The target is a barstar (barnase inhibitor) domain-containing protein from Bacteroidota, possibly just one domain of it.

Target sequence: MWSDSLYYLNIFHDEELSVHHNTTELIDFLKTIPELKQTGNFTFSNSSQFSIAIDLILLYTRHLNSWNDNDTDQSKTNLIAIVCTKDNLENFERLKRIFIKIAAFVNWKLEDEHTDDGIENYIIWSPG

Starting nanobody, numbered sequentially along the chain: EVQLVESGGGLVQAGGSLRLSCVASGISSLGATVAWYRQPPGNERDWVATIFRDLTIYADSVKGRFTVSRDNAKNTLYLQMNSLEPEDTATYYCWDLAHQIWGQGTLVTVSS

Modelled complex:
Amino acid sequence: MWSDSLYYLNIFHDEELSVHHNTTELIDFLKTIPELKQTGNFTFSNSSQFSIAIDLILLYTRHLNSWNDNDTDQSKTNLIAIVCTKDNLENFERLKRIFIKIAAFVNWKLEDEHTDDGIENYIIWSPG
Amino acid sequence: EVQLVESGGGLVQAGGSLRLSCVASGISSLGATVAWYRQPPGNERDWVATIFRDLTIYADSVKGRFTVSRDNAKNTLYLQMNSLEPEDTATYYCWDLAHQIWGQGTLVTVSS
Repeated sequence: MWSDSLYYLNIFHDEELSVHHNTTELIDFLKTIPELKQTGNFTFSNSSQFSIAIDLILLYTRHLNSWNDNDTDQSKTNLIAIVCTKDNLENFERLKRIFIKIAAFVNWKLEDEHTDDGIENYIIWSPG
Repeated sequence: EVQLVESGGGLVQAGGSLRLSCVASGISSLGATVAWYRQPPGNERDWVATIFRDLTIYADSVKGRFTVSRDNAKNTLYLQMNSLEPEDTATYYCWDLAHQIWGQGTLVTVSS
């Protein structure tokens, strides 16, 4: 379910979620991002120094847009799911820079589930 | 103005059950990410459970005993607590990521 006030973004390799990354290595990388702070075993939020609300979760699942309880795994991650607040274009560009850095680290694409213009599953960025 | 109000706390015997509610007002809907935390007397606030979009995740200490859910029609987040133990005694808070707000808390006391 999409909100008019939130972006729903995903970082993944392919629609089949066929490629995974080591979860511990990914967590270690995310801890280096100053705009993020770890909040749970598989979750990160915006740090106190970054005013745009972000929540991010590391998942291991078979379904890109349909999740169940216990879709987390200590060793394997094939989906990075993100919710963040909408504000203005300048702030969205700041958000994209953060998330493209993560997508580049795992060599996966960054997708917007539903753009402001109504485009479904729009690829914001993909590795070269 | 946006507010989260927790309710349903009280005194309960060990082994008992309790259902907490968190009602949002001043907004049309709770955010995609909402959570329960608790603060035991004299201790720091601990994470309990999160709903992230449609995924529910739990702290190890409550798995199998607690169930988090939401009712979008009522703009309400719930925490069903079963098999309560004295160690579950705490003030329970709800949190909404999108609005970056906490509720004021509801006290749960579990007696032996």

None of these binders has been made or tested, so every structure and binding effect here is a prediction.

## Mutant 1: Phe52Val

With Phe52Val in the binder's CDR2, affinity for the target is predicted to fall. The replacement trades a broad aromatic ring for a small, branched side chain. Neither the starting nanobody nor the mutant settles into a reliable pose, so there are no contacts to explain the drop. The starting sequence remains the working design.

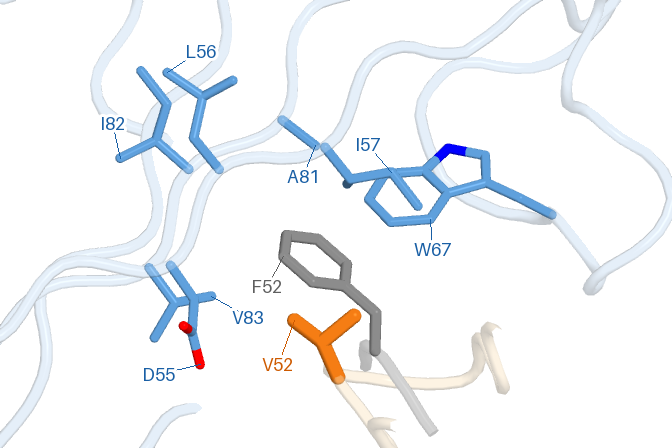
Phe52Val near target Asp55, Ile57, Trp67 and Val83, with the old side chain in gray, the new one in orange and target residues in blue. Here and below, any dashes link polar atoms that lie close in one sampled model; the text counts only contacts that most of the models share.

## Mutant 2: Arg53Leu

Computed against the working design, Arg53Leu comes out negative for binding. This neighboring CDR2 position loses its positive charge and its hydrogen-bond donors in exchange for a shorter, greasy side chain. The binder's placement is still uncertain, so the loss cannot be traced to a particular partner. Arg53 stays.

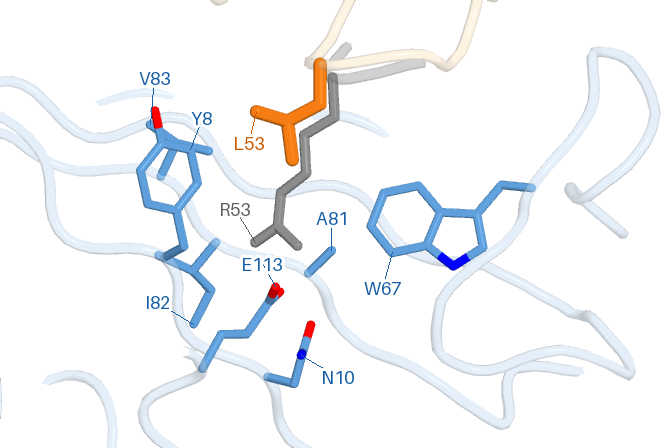
Arg53Leu with target Tyr8, Trp67, Val83 and Glu113.

## Mutant 3: Arg53Leu/Ile57Gly/Leu97Val

The Arg53Leu/Ile57Gly/Leu97Val mutant underperforms the working design in predicted binding. Besides removing the arginine, it strips the side chain from binder position 57 in CDR2 and shortens position 97 in CDR3. No dependable pose emerges to separate their effects, and none is kept.

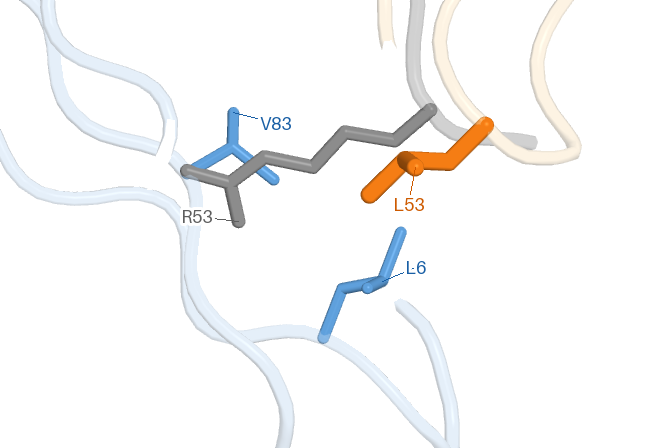
Arg53Leu near target Leu6 and Val83, with the old binder laid onto the new pose.

## Mutant 4: Leu55Ser

Once Leu55Ser is introduced, the binder is expected to hold the target more loosely. Serine puts a small hydroxyl group where CDR2 had a sizable hydrophobic surface. That surface might be useful, but without a trustworthy complex this is only a guess. Leu55 is retained.

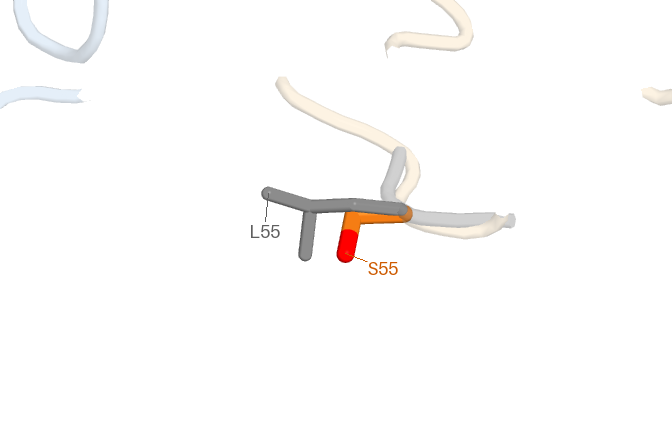
Leu55Ser, with the old binder laid onto the new pose and no target residue close enough to draw.

## Mutant 5: Arg53Met

The predicted outcome of Arg53Met is a loss of binding. Methionine keeps much of arginine's length and flexibility but has no charge. Together with the leucine result, this hints that a hydrophobic chain alone is not enough at binder position 53, although the pose remains unresolved. The working design is unchanged.

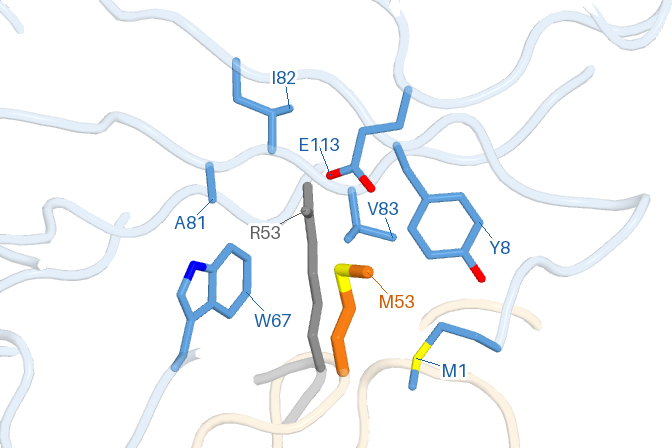
Arg53Met with target Tyr8, Trp67, Val83 and Glu113.

## Mutant 6: Thr33Ala/Leu97Lys/Ala98Gly

With Thr33Ala/Leu97Lys/Ala98Gly, predicted affinity goes down. The binder loses a hydroxyl in CDR1, while CDR3 gains a positive charge and a more flexible backbone. Any of these could be responsible, and the mutant has no well-defined position on the target to help us decide. All three are dropped.

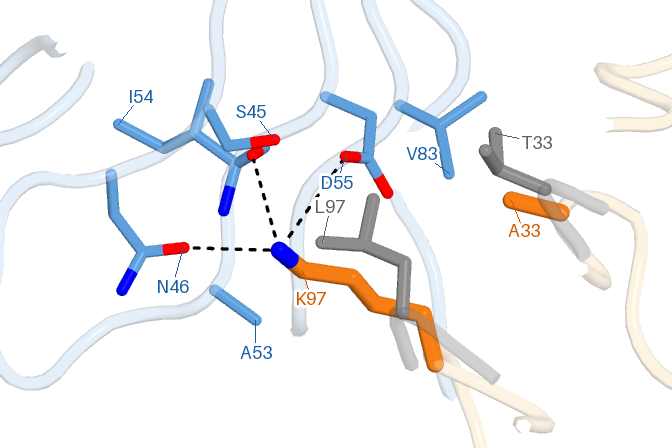
Leu97Lys and Thr33Ala with target Ala53, Ile54, Asp55 and Val83.

## Mutant 7: Arg53Tyr

Set against the working design, Arg53Tyr is computed to be unfavorable for binding. Tyrosine offers a flat surface and a hydrogen-bonding tip, but like leucine and methionine it is neutral. The common thread may be the missing charge, though again no credible pose is available to check this. The starting sequence carries on.

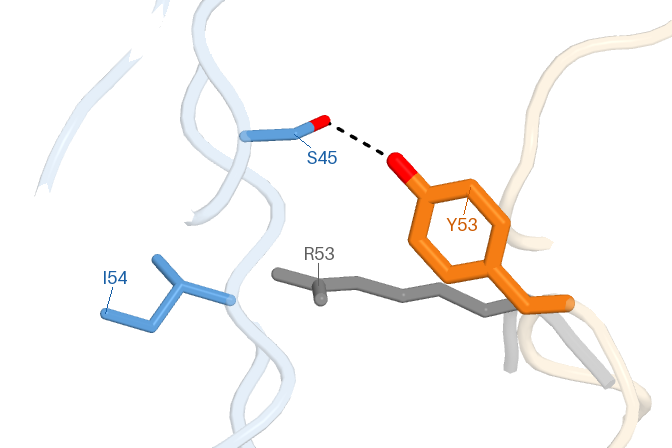
Arg53Tyr near target Ser45 and Ile54, with the old binder laid onto the new pose.

## Mutant 8: Asp54Gly/Ile57Leu/Leu97Ile

The Asp54Gly/Ile57Leu/Leu97Ile mutant outperforms the working design in modelled binding, and the nanobody now takes up a definite pose. In CDR2, binder Leu57 rests against the target's Ile57, a natural pairing of hydrophobic side chains. In CDR3, Ile97 lies along target Ala53, Ile54 and Asp55, where a loop runs into a strand.

Binder Gly54 makes no consistent contact. It could help indirectly, by letting CDR2 bend more easily or by removing a negative charge that an acidic target might repel. Since the replacements arrive together, none can be singled out. All three enter the working design.

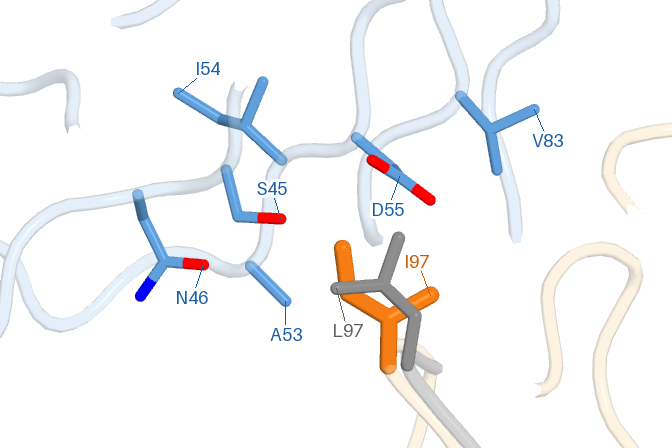
Leu97Ile with target Ala53, Ile54, Asp55 and Val83.

## Mutant 9: Thr33Ser

Once Thr33Ser is in place, the binder is predicted to grip the target much more tightly. In CDR1, Thr33 simply leans against target Asp55. Serine keeps that contact and adds a hydrogen bond to it. A plausible reading is that losing threonine's methyl group frees the hydroxyl to turn toward the aspartate.

The interface also adjusts elsewhere. Binder Gln100 gains a hydrogen bond to the backbone of target Ala53, while binder Arg53 loses one to the backbone of target Ile82. Ser33 is carried forward.

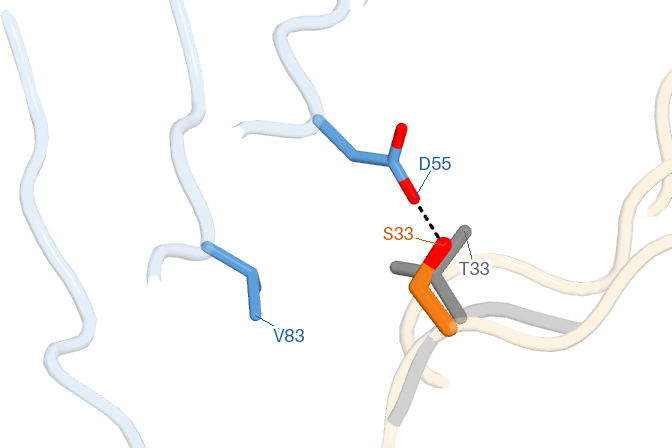
Thr33Ser with target Asp55 and Val83.

## Mutant 10: Ala32Phe/Arg53Trp/Gln100Tyr

The computed outcome of Ala32Phe/Arg53Trp/Gln100Tyr is a large loss of binding, and the pose is no longer reliable. In the working design, binder Ala32 sits against target Tyr8, and Gln100 touches target Ala53 and Thr85. Binder Arg53 lies against target Tyr8, Trp67 and Val83 and forms a salt bridge with Glu113.

Arginine suits that spot because it offers both a long stem for packing and a charged tip. Tryptophan cannot supply the salt bridge, and the other new rings may crowd places that held smaller residues. The blame cannot be divided, and the set is discarded.

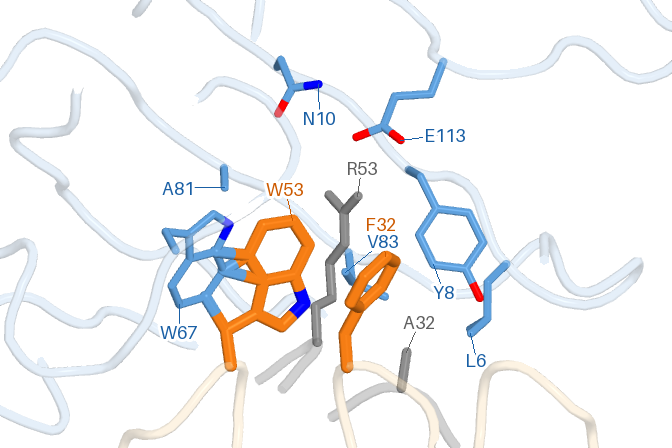
Arg53Trp and Ala32Phe with target Tyr8, Trp67, Val83 and Glu113.

## Mutant 11: Phe52Tyr/Thr56Asp/Ile97Val

With Phe52Tyr/Thr56Asp/Ile97Val, affinity is expected to drop sharply, and the complex again loses its defined arrangement. Binder Phe52 normally nestles among target Asp55, Ile57, Trp67, Ala81, Ile82 and Val83, a mostly hydrophobic site that may have no room for tyrosine's hydroxyl.

Binder Thr56 hydrogen-bonds to target Asp69, so an aspartate there would bring like charges together. Valine also offers less surface than Ile97, which reaches target Leu6 and Val83 as well as the Ala53 to Asp55 stretch. Each is a possible cause, and none is kept.

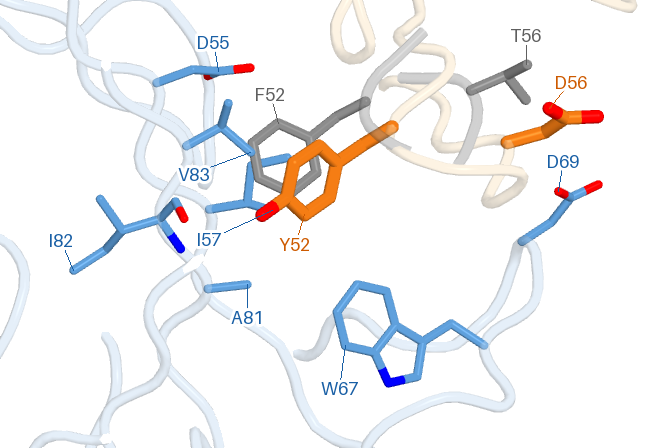
Phe52Tyr and Thr56Asp with target Ile57, Trp67, Asp69 and Val83.

## Mutant 12: Phe52Ile/Ile97Leu/Ala98Gln

Compared with the working design, Phe52Ile/Ile97Leu/Ala98Gln is computed to be strongly negative for binding. This mutant keeps a pose, so we can see what changes. Binder Ile52 touches only target Asp55, giving up the ring's hydrophobic partners. Leu97 picks up target Cys84 but lets go of Leu6 and Val83.

Binder Gln98 keeps alanine's contact with target Leu6 and adds hydrogen bonds to Ser3 and Ser5. Binder Arg53 gains one to target Asn10, while Gln100 loses its backbone bond. The new polar contacts evidently do not compensate. Lost packing at position 52 is a likely contributor, though it is not isolated here. The working design stands.

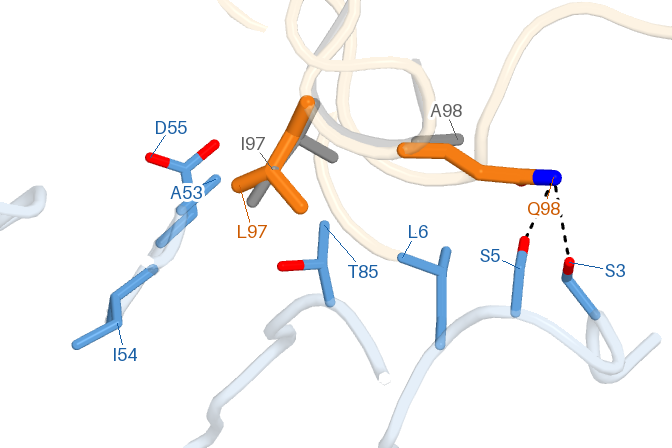
Ile97Leu and Ala98Gln with target Ser3, Ser5, Leu6, Ala53, Ile54 and Asp55.

## Mutant 13: Leu55Val

The Leu55Val mutant falls far short of the working design in predicted binding. Binder Leu55 lies against Trp67 and Asn68 in a target loop. Valine still touches both and even adds target Ile57, although binder Gln100 loses its hydrogen bond to the backbone of target Ala53.

These contacts do not readily explain so large a drop. Since serine also fared worse here, leucine's length and shape may matter. Leu55 stays.

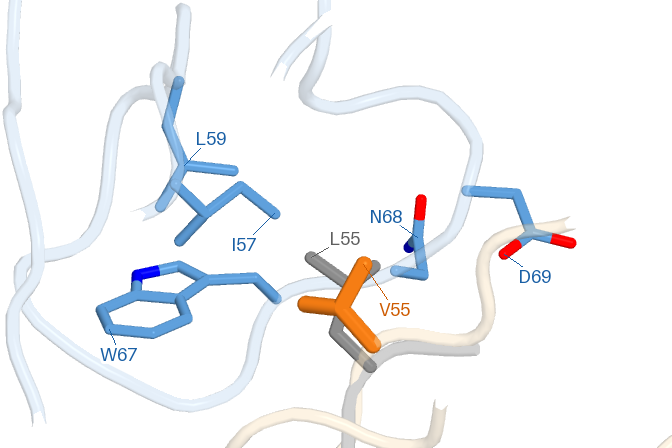
Leu55Val with target Ile57, Trp67 and Asn68.

## Mutant 14: Ile97Leu

Once Ile97Leu is made on its own, the binder is modelled to bind far more tightly. Like isoleucine, Leu97 covers target Ala53, Ile54, Asp55 and Val83, but it exchanges Leu6 for Cys84. Leucine branches farther from the backbone, which may fit these strands better.

Binder Gln100 loses its backbone hydrogen bond here too, so that bond appears dispensable. The result also suggests that Leu97 was not the trouble in mutant 12, and that mutant 8 owed its gain to its CDR2 replacements. Leu97, the original residue, returns to the working design.

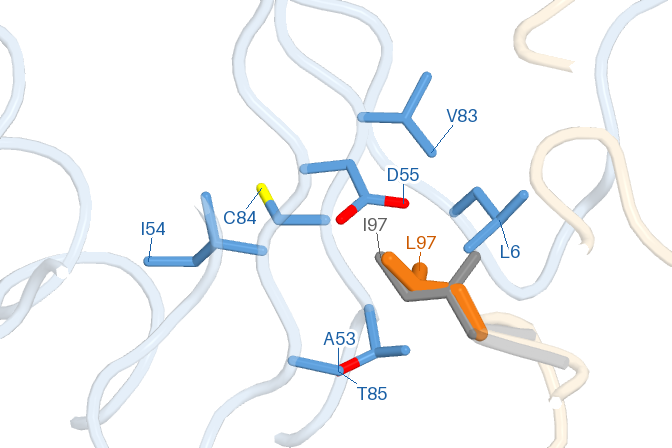
Ile97Leu with target Leu6, Ala53, Ile54, Asp55, Val83 and Cys84.

## Mutant 15: Phe52Trp/Arg53Gln/Gln100Glu

The expected outcome of Phe52Trp/Arg53Gln/Gln100Glu is a steep loss of binding, with no convincing pose left. Tryptophan may be too large for the site that holds binder Phe52. Glutamine cannot reproduce Arg53's salt bridge to target Glu113, and Glu100 brings a negative charge to a position beside target Ala53 and Thr85, neither of which can balance it. Their separate effects are unknown, and all three are left behind.

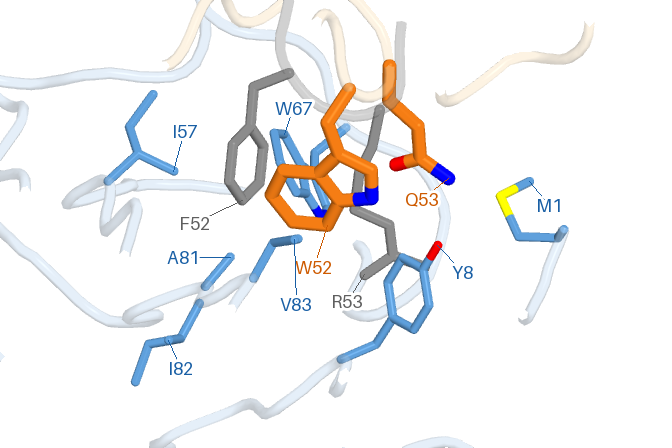
Phe52Trp and Arg53Gln with target Tyr8, Ile57, Trp67 and Val83.

## Mutant 16: Ala98Gly

With Ala98Gly, affinity for the target is predicted to decrease. The methyl group of binder Ala98 rests on target Leu6, whereas glycine only grazes Ser5, Leu6 and Thr85. Removing it probably costs a small hydrophobic contact and may loosen CDR3. Ala98 is retained.

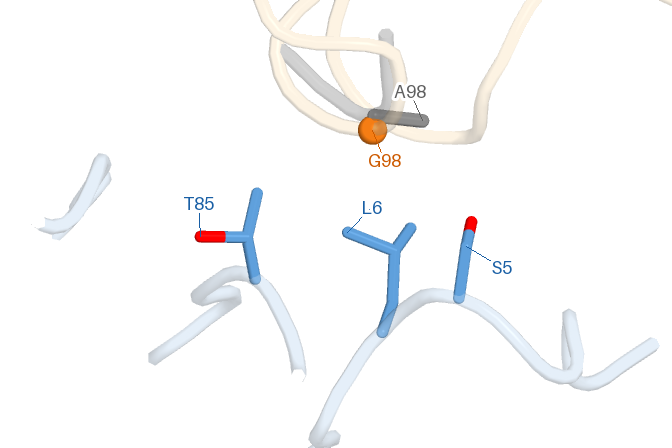
Ala98Gly with target Ser5, Leu6 and Thr85.

## What this target wants

The best design overall is mutant 14, which differs from the start by Thr33Ser/Asp54Gly/Ile57Leu. It has a confidently modelled interface and far better predicted binding than the starting nanobody.

Final sequence: EVQLVESGGGLVQAGGSLRLSCVASGISSLGASVAWYRQPPGNERDWVATIFRGLTLYADSVKGRFTVSRDNAKNTLYLQMNSLEPEDTATYYCWDLAHQIWGQGTLVTVSS

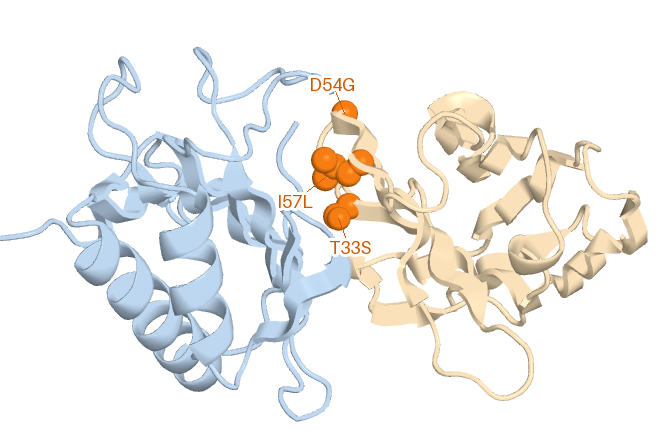
The whole final complex, with the target in pale blue, the binder in pale orange and side chains that differ from the start as orange spheres.

The predictions favor closely fitted hydrophobic side chains on the target's strands and its Trp67 loop. In the binder, that means phenylalanine at 52 among target Ile57, Trp67 and Val83, leucine at 55 against Trp67, and leucine at 97 over Ala53 to Asp55, Val83 and Cys84. Alanines at binder positions 32 and 98 meet target Tyr8 and Leu6. Gly54 and Leu57 are favored as a pair, their separate roles untested.

Around this packing, the models favor polar partners for the target's acidic residues: binder Ser33 for Asp55, Thr56 for Asp69 and Arg53 for Glu113. The framework also takes part, with binder Trp47 on target Thr39 and Gly40 and Asp60 hydrogen-bonded to Asn41, though neither was varied.

The predictions argue against neutral residues at binder position 53, shorter ones at 55 and glycine at 98. Every mutant that replaces Phe52 also fares worse, as do those adding an acid at 56 or 100, although most of that evidence comes from combined replacements. Above all, exact shape seems to count, since swaps as modest as serine for threonine or leucine for isoleucine bring large predicted gains.